The target was a ribbon-helix-helix domain-containing protein from Pseudomonadota, with the sequence: MLLETARMLNLDDAKLEKHSVTISGHRTSISLEKGFWRHLRQYAEQESISMNELVKQIDEARTGSLSGALRSFVLKQLEDHIAKLQG

The starting binder was an antibody Fv: VH: QVQLQQSGPRLVRPSQTLSLTCAISGDSINGRNYIWSWIRQSPSRGLEWLGRTIPKFSDGNDYAVSVKSRITVNPDTSRNQFTLQLNSVTPEDTALYYCARRRFIIRRGSDYRGDYWGQGTLVTVSS VL: QSALTQPASVSGSPGQSITISCTGTSSDPVDINSLNWYQQHPDKAPKVLLYEVSKRPSGVSSRFSGSKSGNTASLTISGLQAEDQADYHCSSRTSSGHRVFGGGTKLTVL

Here is the predicted structure of the unmutated complex.
Amino acid sequence: MLLETARMLNLDDAKLEKHSVTISGHRTSISLEKGFWRHLRQYAEQESISMNELVKQIDEARTGSLSGALRSFVLKQLEDHIAKLQG
Amino acid sequence: QVQLQQSGPRLVRPSQTLSLTCAISGDSINGRNYIWSWIRQSPSRGLEWLGRTIPKFSDGNDYAVSVKSRITVNPDTSRNQFTLQLNSVTPEDTALYYCARRRFIIRRGSDYRGDYWGQGTLVTVSS
Amino acid sequence: QSALTQPASVSGSPGQSITISCTGTSSDPVDINSLNWYQQHPDKAPKVLLYEVSKRPSGVSSRFSGSKSGNTASLTISGLQAEDQADYHCSSRTSSGHRVFGGGTKLTVL
Repeated sequence: MLLETARMLNLDDAKLEKHSVTISGHRTSISLEKGFWRHLRQYAEQESISMNELVKQIDEARTGSLSGALRSFVLKQLEDHIAKLQG
Repeated sequence: QVQLQQSGPRLVRPSQTLSLTCAISGDSINGRNYIWSWIRQSPSRGLEWLGRTIPKFSDGNDYAVSVKSRITVNPDTSRNQFTLQLNSVTPEDTALYYCARRRFIIRRGSDYRGDYWGQGTLVTVSS
Repeated sequence: QSALTQPASVSGSPGQSITISCTGTSSDPVDINSLNWYQQHPDKAPKVLLYEVSKRPSGVSSRFSGSKSGNTASLTISGLQAEDQADYHCSSRTSSGHRVFGGGTKLTVL
């Protein structure tokens, strides 16, 4: 169980990727590591919403930088997933 | 049936701390991507958002500028509740206080009616 | 002082249509696109009526509709009914990201 969540970190996941999204009528550019984009994409697919919509909703909830909020969201989702597997 | 049950004092003296609790039943405070808020209502200021916590965000707490120096909102996952602490109250803090839940990730086609409010607690600040 | 301005009261007769406005101020801009409407009956908590200007949750009558023009959002209630008598509040995000409410509008059904 815990071993499945100890997935190998690959170096390609650490590469920064820049994506453009539209928030409240403004295009904004966000740089995140590829691993974070992959998890955000997976979460958006799971919720049946677009990546743009997911980012928009997280932007509406944030207090700090948008990129920081996106990383914190992914981290928290992974932590919660691990907790469910242990319980 | 999700319920938000409020508890706390109805009378608080000036300069004291107002503490309110919102206990959740029928759902988990950390079960989905929820925003847990405190809102108050008075005849002079109407509805006033005070602050919120988002347990699924690492930095999910935020507070209104008007109370930011005096307010704390704390989630308590183990007791399935969240609290409001408002320090150094004055008669201007007399109001009907509500806690509320809202989803912040809304699936396409999802029912937005996951918006739940507590019953309200009328708090009087008076000497 | 609120970043959103609503009329204090509005009245109408059963069967009529009425409109309640909610206007952002230039000194504290709000994101009109994130504007929500709430209905509040006496001694009850507010209940969301519309979100993102015009989106209606399931269970909310199609008699309630929303629109925007410039920095003003409007709630329209068609086919006015006695049970529509309530307070109506708009709410949106300011440029700083915090939520604010309008002053509220008391609707009287004559």

The site lay mainly on target helices, including E47, K56 to A61, and S72 to D80, together with loop residues such as R62 and T63. Residues are numbered sequentially along each chain, not by an antibody scheme. All structures and binding changes described here were computed, and none was measured.

The first trial made heavy-chain N33Y in CDR-H1, where asparagine had hydrogen-bonded to target Y43 and Q77 and rested against F73. The variant ranked better and became the parent sequence. Tyrosine gave up those hydrogen bonds but packed against target E47 and F73, while heavy-chain I105 gained contact with target E47 and L54. The broad ring probably covered this surface more fully.

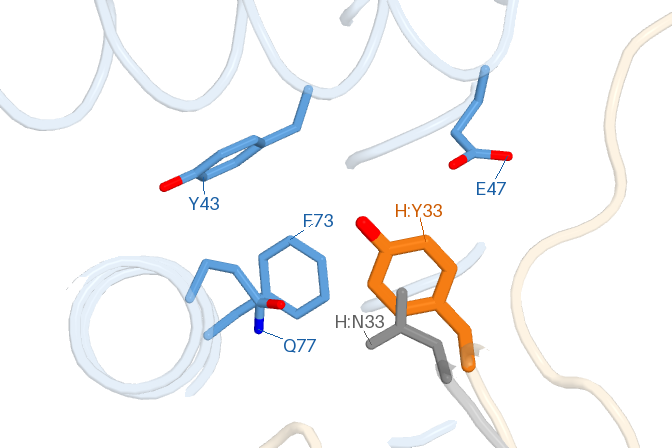
Heavy-chain N33Y beside target Y43, E47, F73 and Q77, with the old side chain gray, the new one orange and target residues blue. Each close-up shows one of several predicted models, with close polar atoms joined by dashes; the description keeps to bonds found in a majority of the models.

Light-chain R93K, in CDR-L3, replaced an arginine that lay against target E60 and hydrogen-bonded to its backbone. The calculation favored the mutation, and it was carried forward. Lysine stayed against target E60 and bonded to the backbone of D59 and R62, suggesting that its compact charged tip fitted better. Elsewhere, light-chain R99 gained a salt bridge to target E60, and heavy-chain S58 and D62 gained hydrogen bonds to target S72 and T63, respectively.

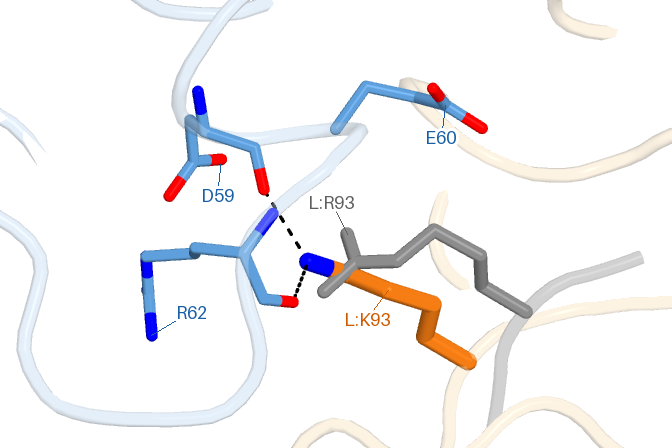
Light-chain R93K with target D59, E60 and R62.

Heavy-chain K56H altered a CDR-H2 lysine that formed a salt bridge with target D80 and bonded through its backbone to target Q77. It was predicted to bind worse and was dropped. Histidine still reached both residues, but a hydrogen bond from a mostly neutral ring may have been a poor substitute for the charge pair.

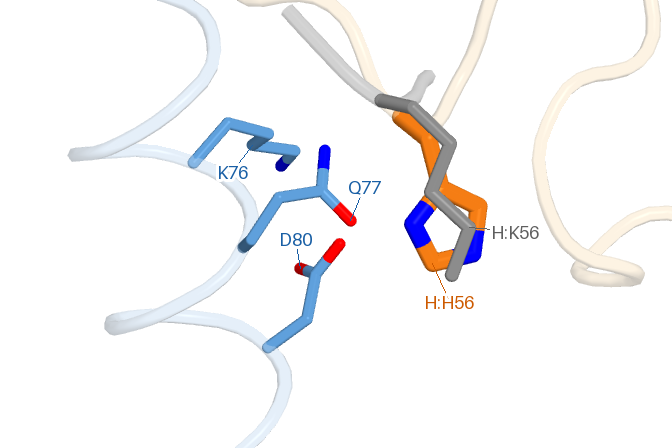
Heavy-chain K56H with target K76, Q77 and D80.

The next trial combined light-chain S34D in CDR-L1 and H98Y in CDR-L3, at positions that only grazed target E60 and T63, respectively. The pair ranked far worse than the parent sequence. Aspartate placed a negative charge near target E60, and tyrosine found no stable contact. Repulsion was a plausible cause, although neither mutation was tested alone.

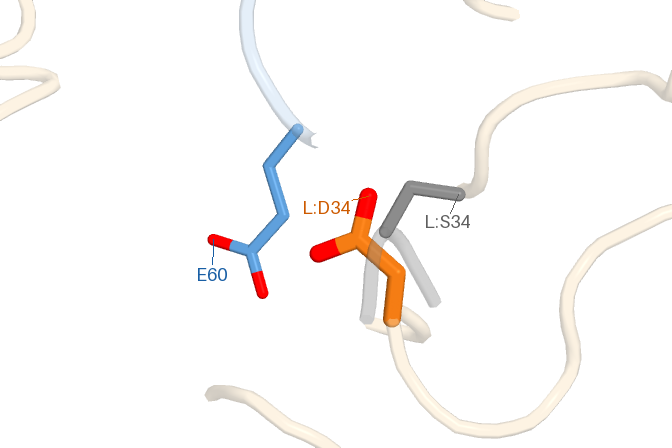
Light-chain S34D with target E60.

Heavy-chain S58D in CDR-H2 was paired with heavy-chain R107H in CDR-H3. The serine had hydrogen-bonded to target S72, and the arginine had lain against target E47. The calculation strongly disfavored the combination. Histidine kept the E47 contact, whereas aspartate lost the S72 bonds and sat near target E79. Either adding negative charge or removing positive charge could have hurt beside these acidic residues.

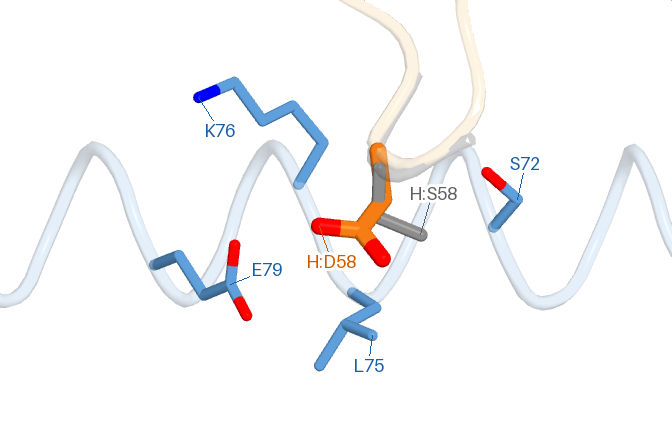
Heavy-chain S58D with target S72, L75, K76 and E79.

Light-chain G97T added a side chain to a CDR-L3 glycine in marginal contact with target R62 and T63. It ranked worse. Threonine made no closer contact, and the bonds from heavy-chain S58 and D62 that had appeared with light-chain R93K were lost, perhaps through a small shift in the binding position.

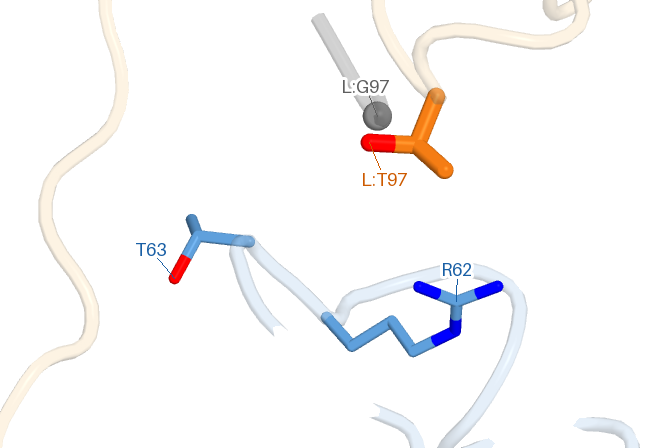
Light-chain G97T with target R62 and T63.

Heavy-chain Y33K replaced the ring lying against target E47 and F73. Predicted binding was far worse, and the binder could not be placed reliably. No new contacts could be assigned, but a positive charge near target E47 apparently did not make up for the ring.

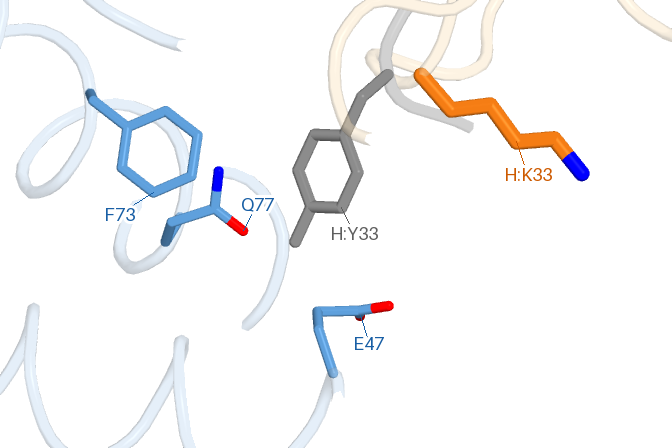
Heavy-chain Y33K with target E47, F73 and Q77.

Heavy-chain D59L in CDR-H2 was tried with light-chain G97D. The aspartate had hydrogen-bonded to target S72, while the glycine had brushed target R62 and T63. This variant ranked far worse. Leucine met target A69 and bonded through its backbone to target T63, and the new aspartate scarcely reached target R62. Heavy-chain F57 moved from target I58 and A61 toward K76, a possibly costly rearrangement that could not be attributed to either mutation alone.

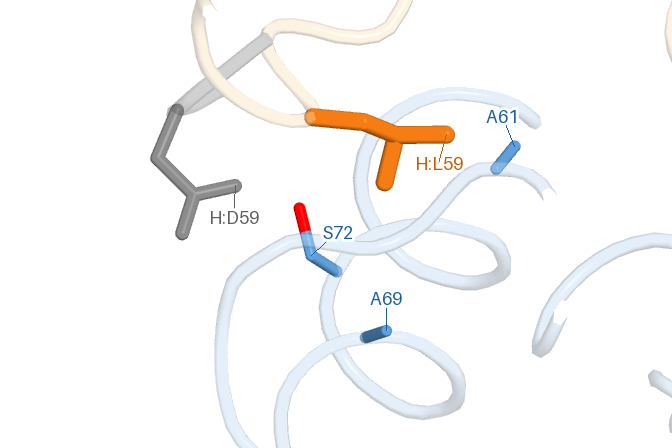
Heavy-chain D59L with target A61, A69 and S72, with the old binder superimposed on the new pose.

Heavy-chain Y33L put an aliphatic side chain in place of the tyrosine contacting target E47 and F73. It was strongly disfavored by the calculation, which gave no dependable structure of the complex. Hydrophobicity alone therefore seemed insufficient here.

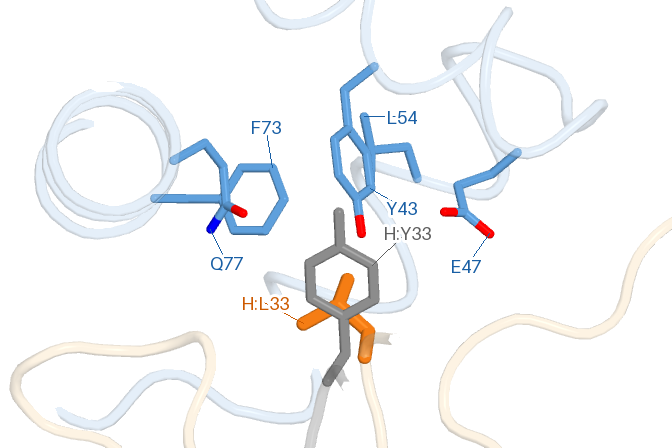
Heavy-chain Y33L with target Y43, E47, L54, F73 and Q77.

Light-chain K93Y exchanged the lysine that touched target E60 and bonded to the backbone of target D59 and R62. The variant was predicted to bind far worse, and its placement was uncertain. A bulky neutral ring probably could not serve where both arginine and lysine had engaged backbone oxygens.

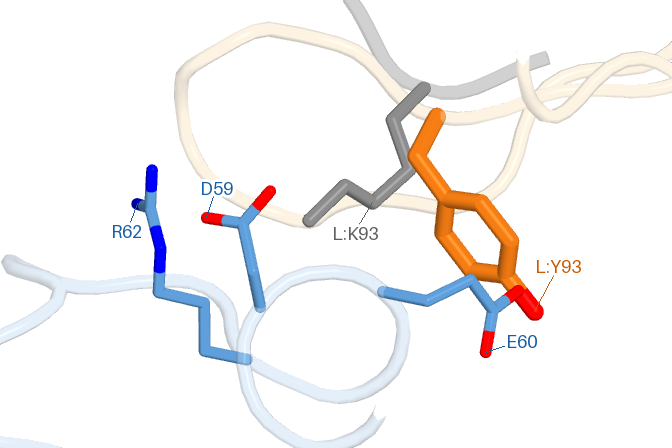
Light-chain K93Y superimposed on the earlier design's pose, with target D59, E60 and R62.

Heavy-chain P55Q in CDR-H2 was combined with light-chain N33W in CDR-L1. The proline had lightly touched target K56's neighboring helical surface at K76, and the asparagine had nestled against target I23, K56 and E60, bonding to the K56 backbone. The pair ranked far worse. With no reliable pose, contacts could not explain the result, though lost loop rigidity or crowding by tryptophan might have contributed.

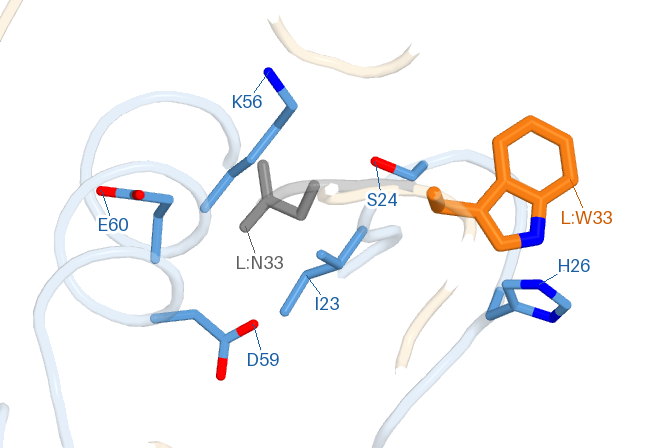
Light-chain N33W superimposed on the earlier design's pose, with target residues including I23, K56 and E60.

Another trial joined heavy-chain K56F with light-chain N33D. The lysine had engaged target Q77 and D80, and the asparagine target I23, K56 and E60. The variant ranked better and became the parent sequence. Phenylalanine packed against target F73, K76 and Q77, while aspartate only skimmed target T22 and G25. Heavy-chain R32 took over the salt bridge to target D80, and both it and heavy-chain Y33 hydrogen-bonded to target Q77, although Y33 left target E47. Added packing with D80 still paired may explain the contrast with heavy-chain K56H, but the two mutations were not separated.

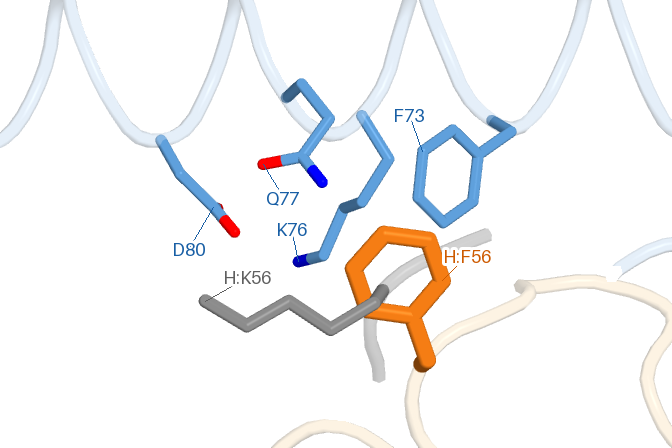
Heavy-chain K56F with target F73, K76, Q77 and D80.

Heavy-chain Y33L was then tried in this parent sequence, where tyrosine touched target F73 and hydrogen-bonded to Q77. It again ranked far worse. Leucine retained the F73 contact but not the hydrogen bond, and heavy-chain R32 lost its links to target Q77 and D80. Tyrosine thus appeared to support neighboring polar contacts as well as providing a ring.

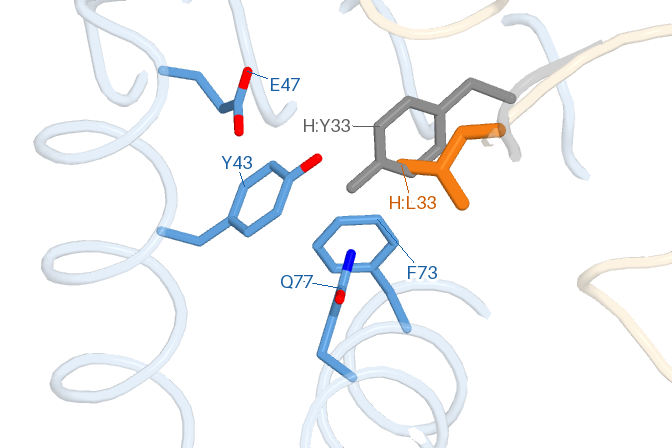
Heavy-chain Y33L with target Y43, E47, F73 and Q77.

Heavy-chain D59H changed a residue whose backbone now bonded to target T63. Predicted binding was about the same, and the parent sequence was retained. Histidine made only faint contact with T63, and heavy-chain R52 lost a bond to the backbone of target A61. The contacts did not explain why these losses were tolerated.

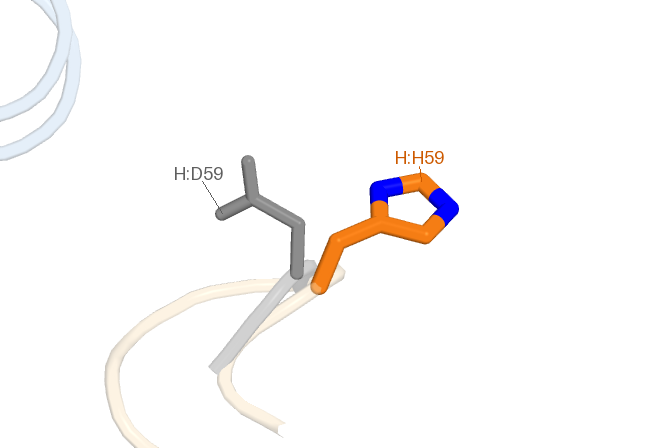
Heavy-chain D59H, with no target residue near enough to be drawn.

Heavy-chain F57L shrank a CDR-H2 side chain that rested on target S72 and F73. The calculation strongly disfavored it. Leucine kept only the F73 contact, and despite some gains elsewhere, heavy-chain R32, Y33 and R52 lost bonds to target D80, Q77 and R62, respectively. The larger ring probably helped seat both loops.

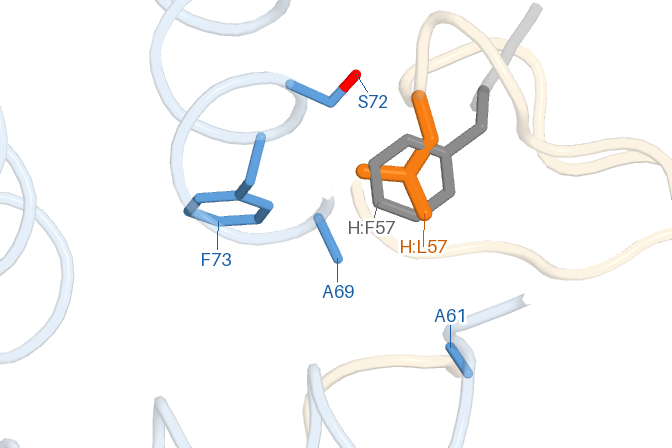
Heavy-chain F57L with target A61, A69, S72 and F73.

Heavy-chain R102Y replaced a CDR-H3 arginine that packed against target E60 and formed a salt bridge with it. The variant was predicted to bind worse. Tyrosine preserved the packing without the charge pair, and light-chain K55 lost its salt bridge to target E53. Reduced charge complementarity was the likely cause.

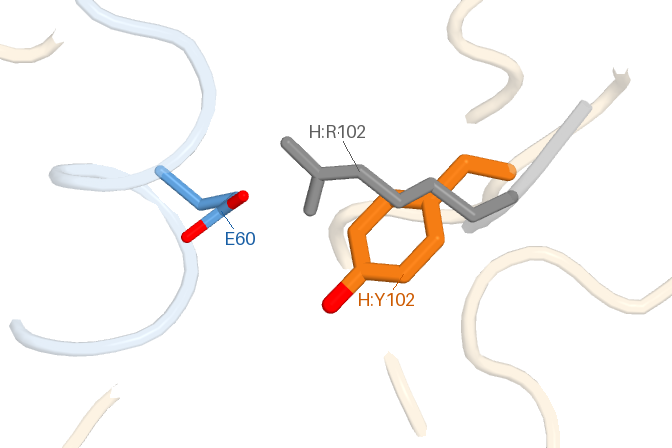
Heavy-chain R102Y with target E60.

The best design carried heavy-chain N33Y and K56F with light-chain N33D and R93K. It ranked far better than the start and had a confidently predicted interface. Its sequence was: VH: QVQLQQSGPRLVRPSQTLSLTCAISGDSINGRYYIWSWIRQSPSRGLEWLGRTIPFFSDGNDYAVSVKSRITVNPDTSRNQFTLQLNSVTPEDTALYYCARRRFIIRRGSDYRGDYWGQGTLVTVSS VL: QSALTQPASVSGSPGQSITISCTGTSSDPVDIDSLNWYQQHPDKAPKVLLYEVSKRPSGVSSRFSGSKSGNTASLTISGLQAEDQADYHCSSKTSSGHRVFGGGTKLTVL

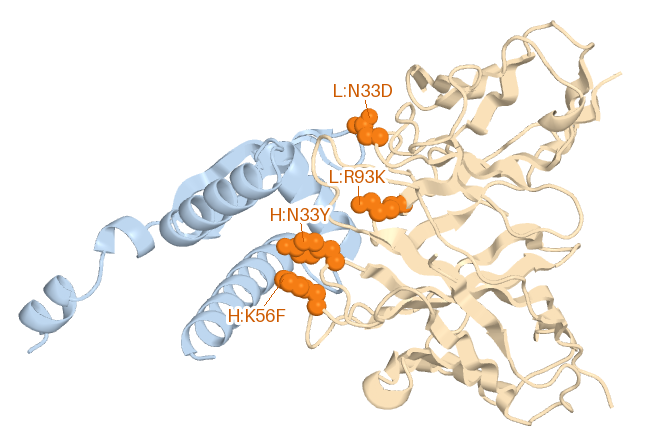
The final complex, with the target pale blue, the binder pale orange and side chains that differ from the start as orange spheres.

Overall, the predictions favored aromatic side chains around target F73: tyrosine at heavy-chain 33, phenylalanine at heavy-chain 57 and, when introduced with light-chain N33D, phenylalanine at heavy-chain 56. Heavy-chain F104 and I105, which were never varied, completed this patch. Around target D59 and E60, the predictions favored positive charge, particularly lysine at light-chain 93 and arginine at heavy-chain 102. Light-chain R99 also paired with target E60, while heavy-chain R32 and R107 paired with target D80 and E47. The changes to avoid, by the calculation, were leucine at heavy-chain 33 or 57, lysine at heavy-chain 33, histidine at heavy-chain 56, threonine at light-chain 97, and tyrosine in place of the basic residues at light-chain 93 or heavy-chain 102. Aspartate close to target E60 or E79 was also disfavored, although that evidence came only from paired mutations.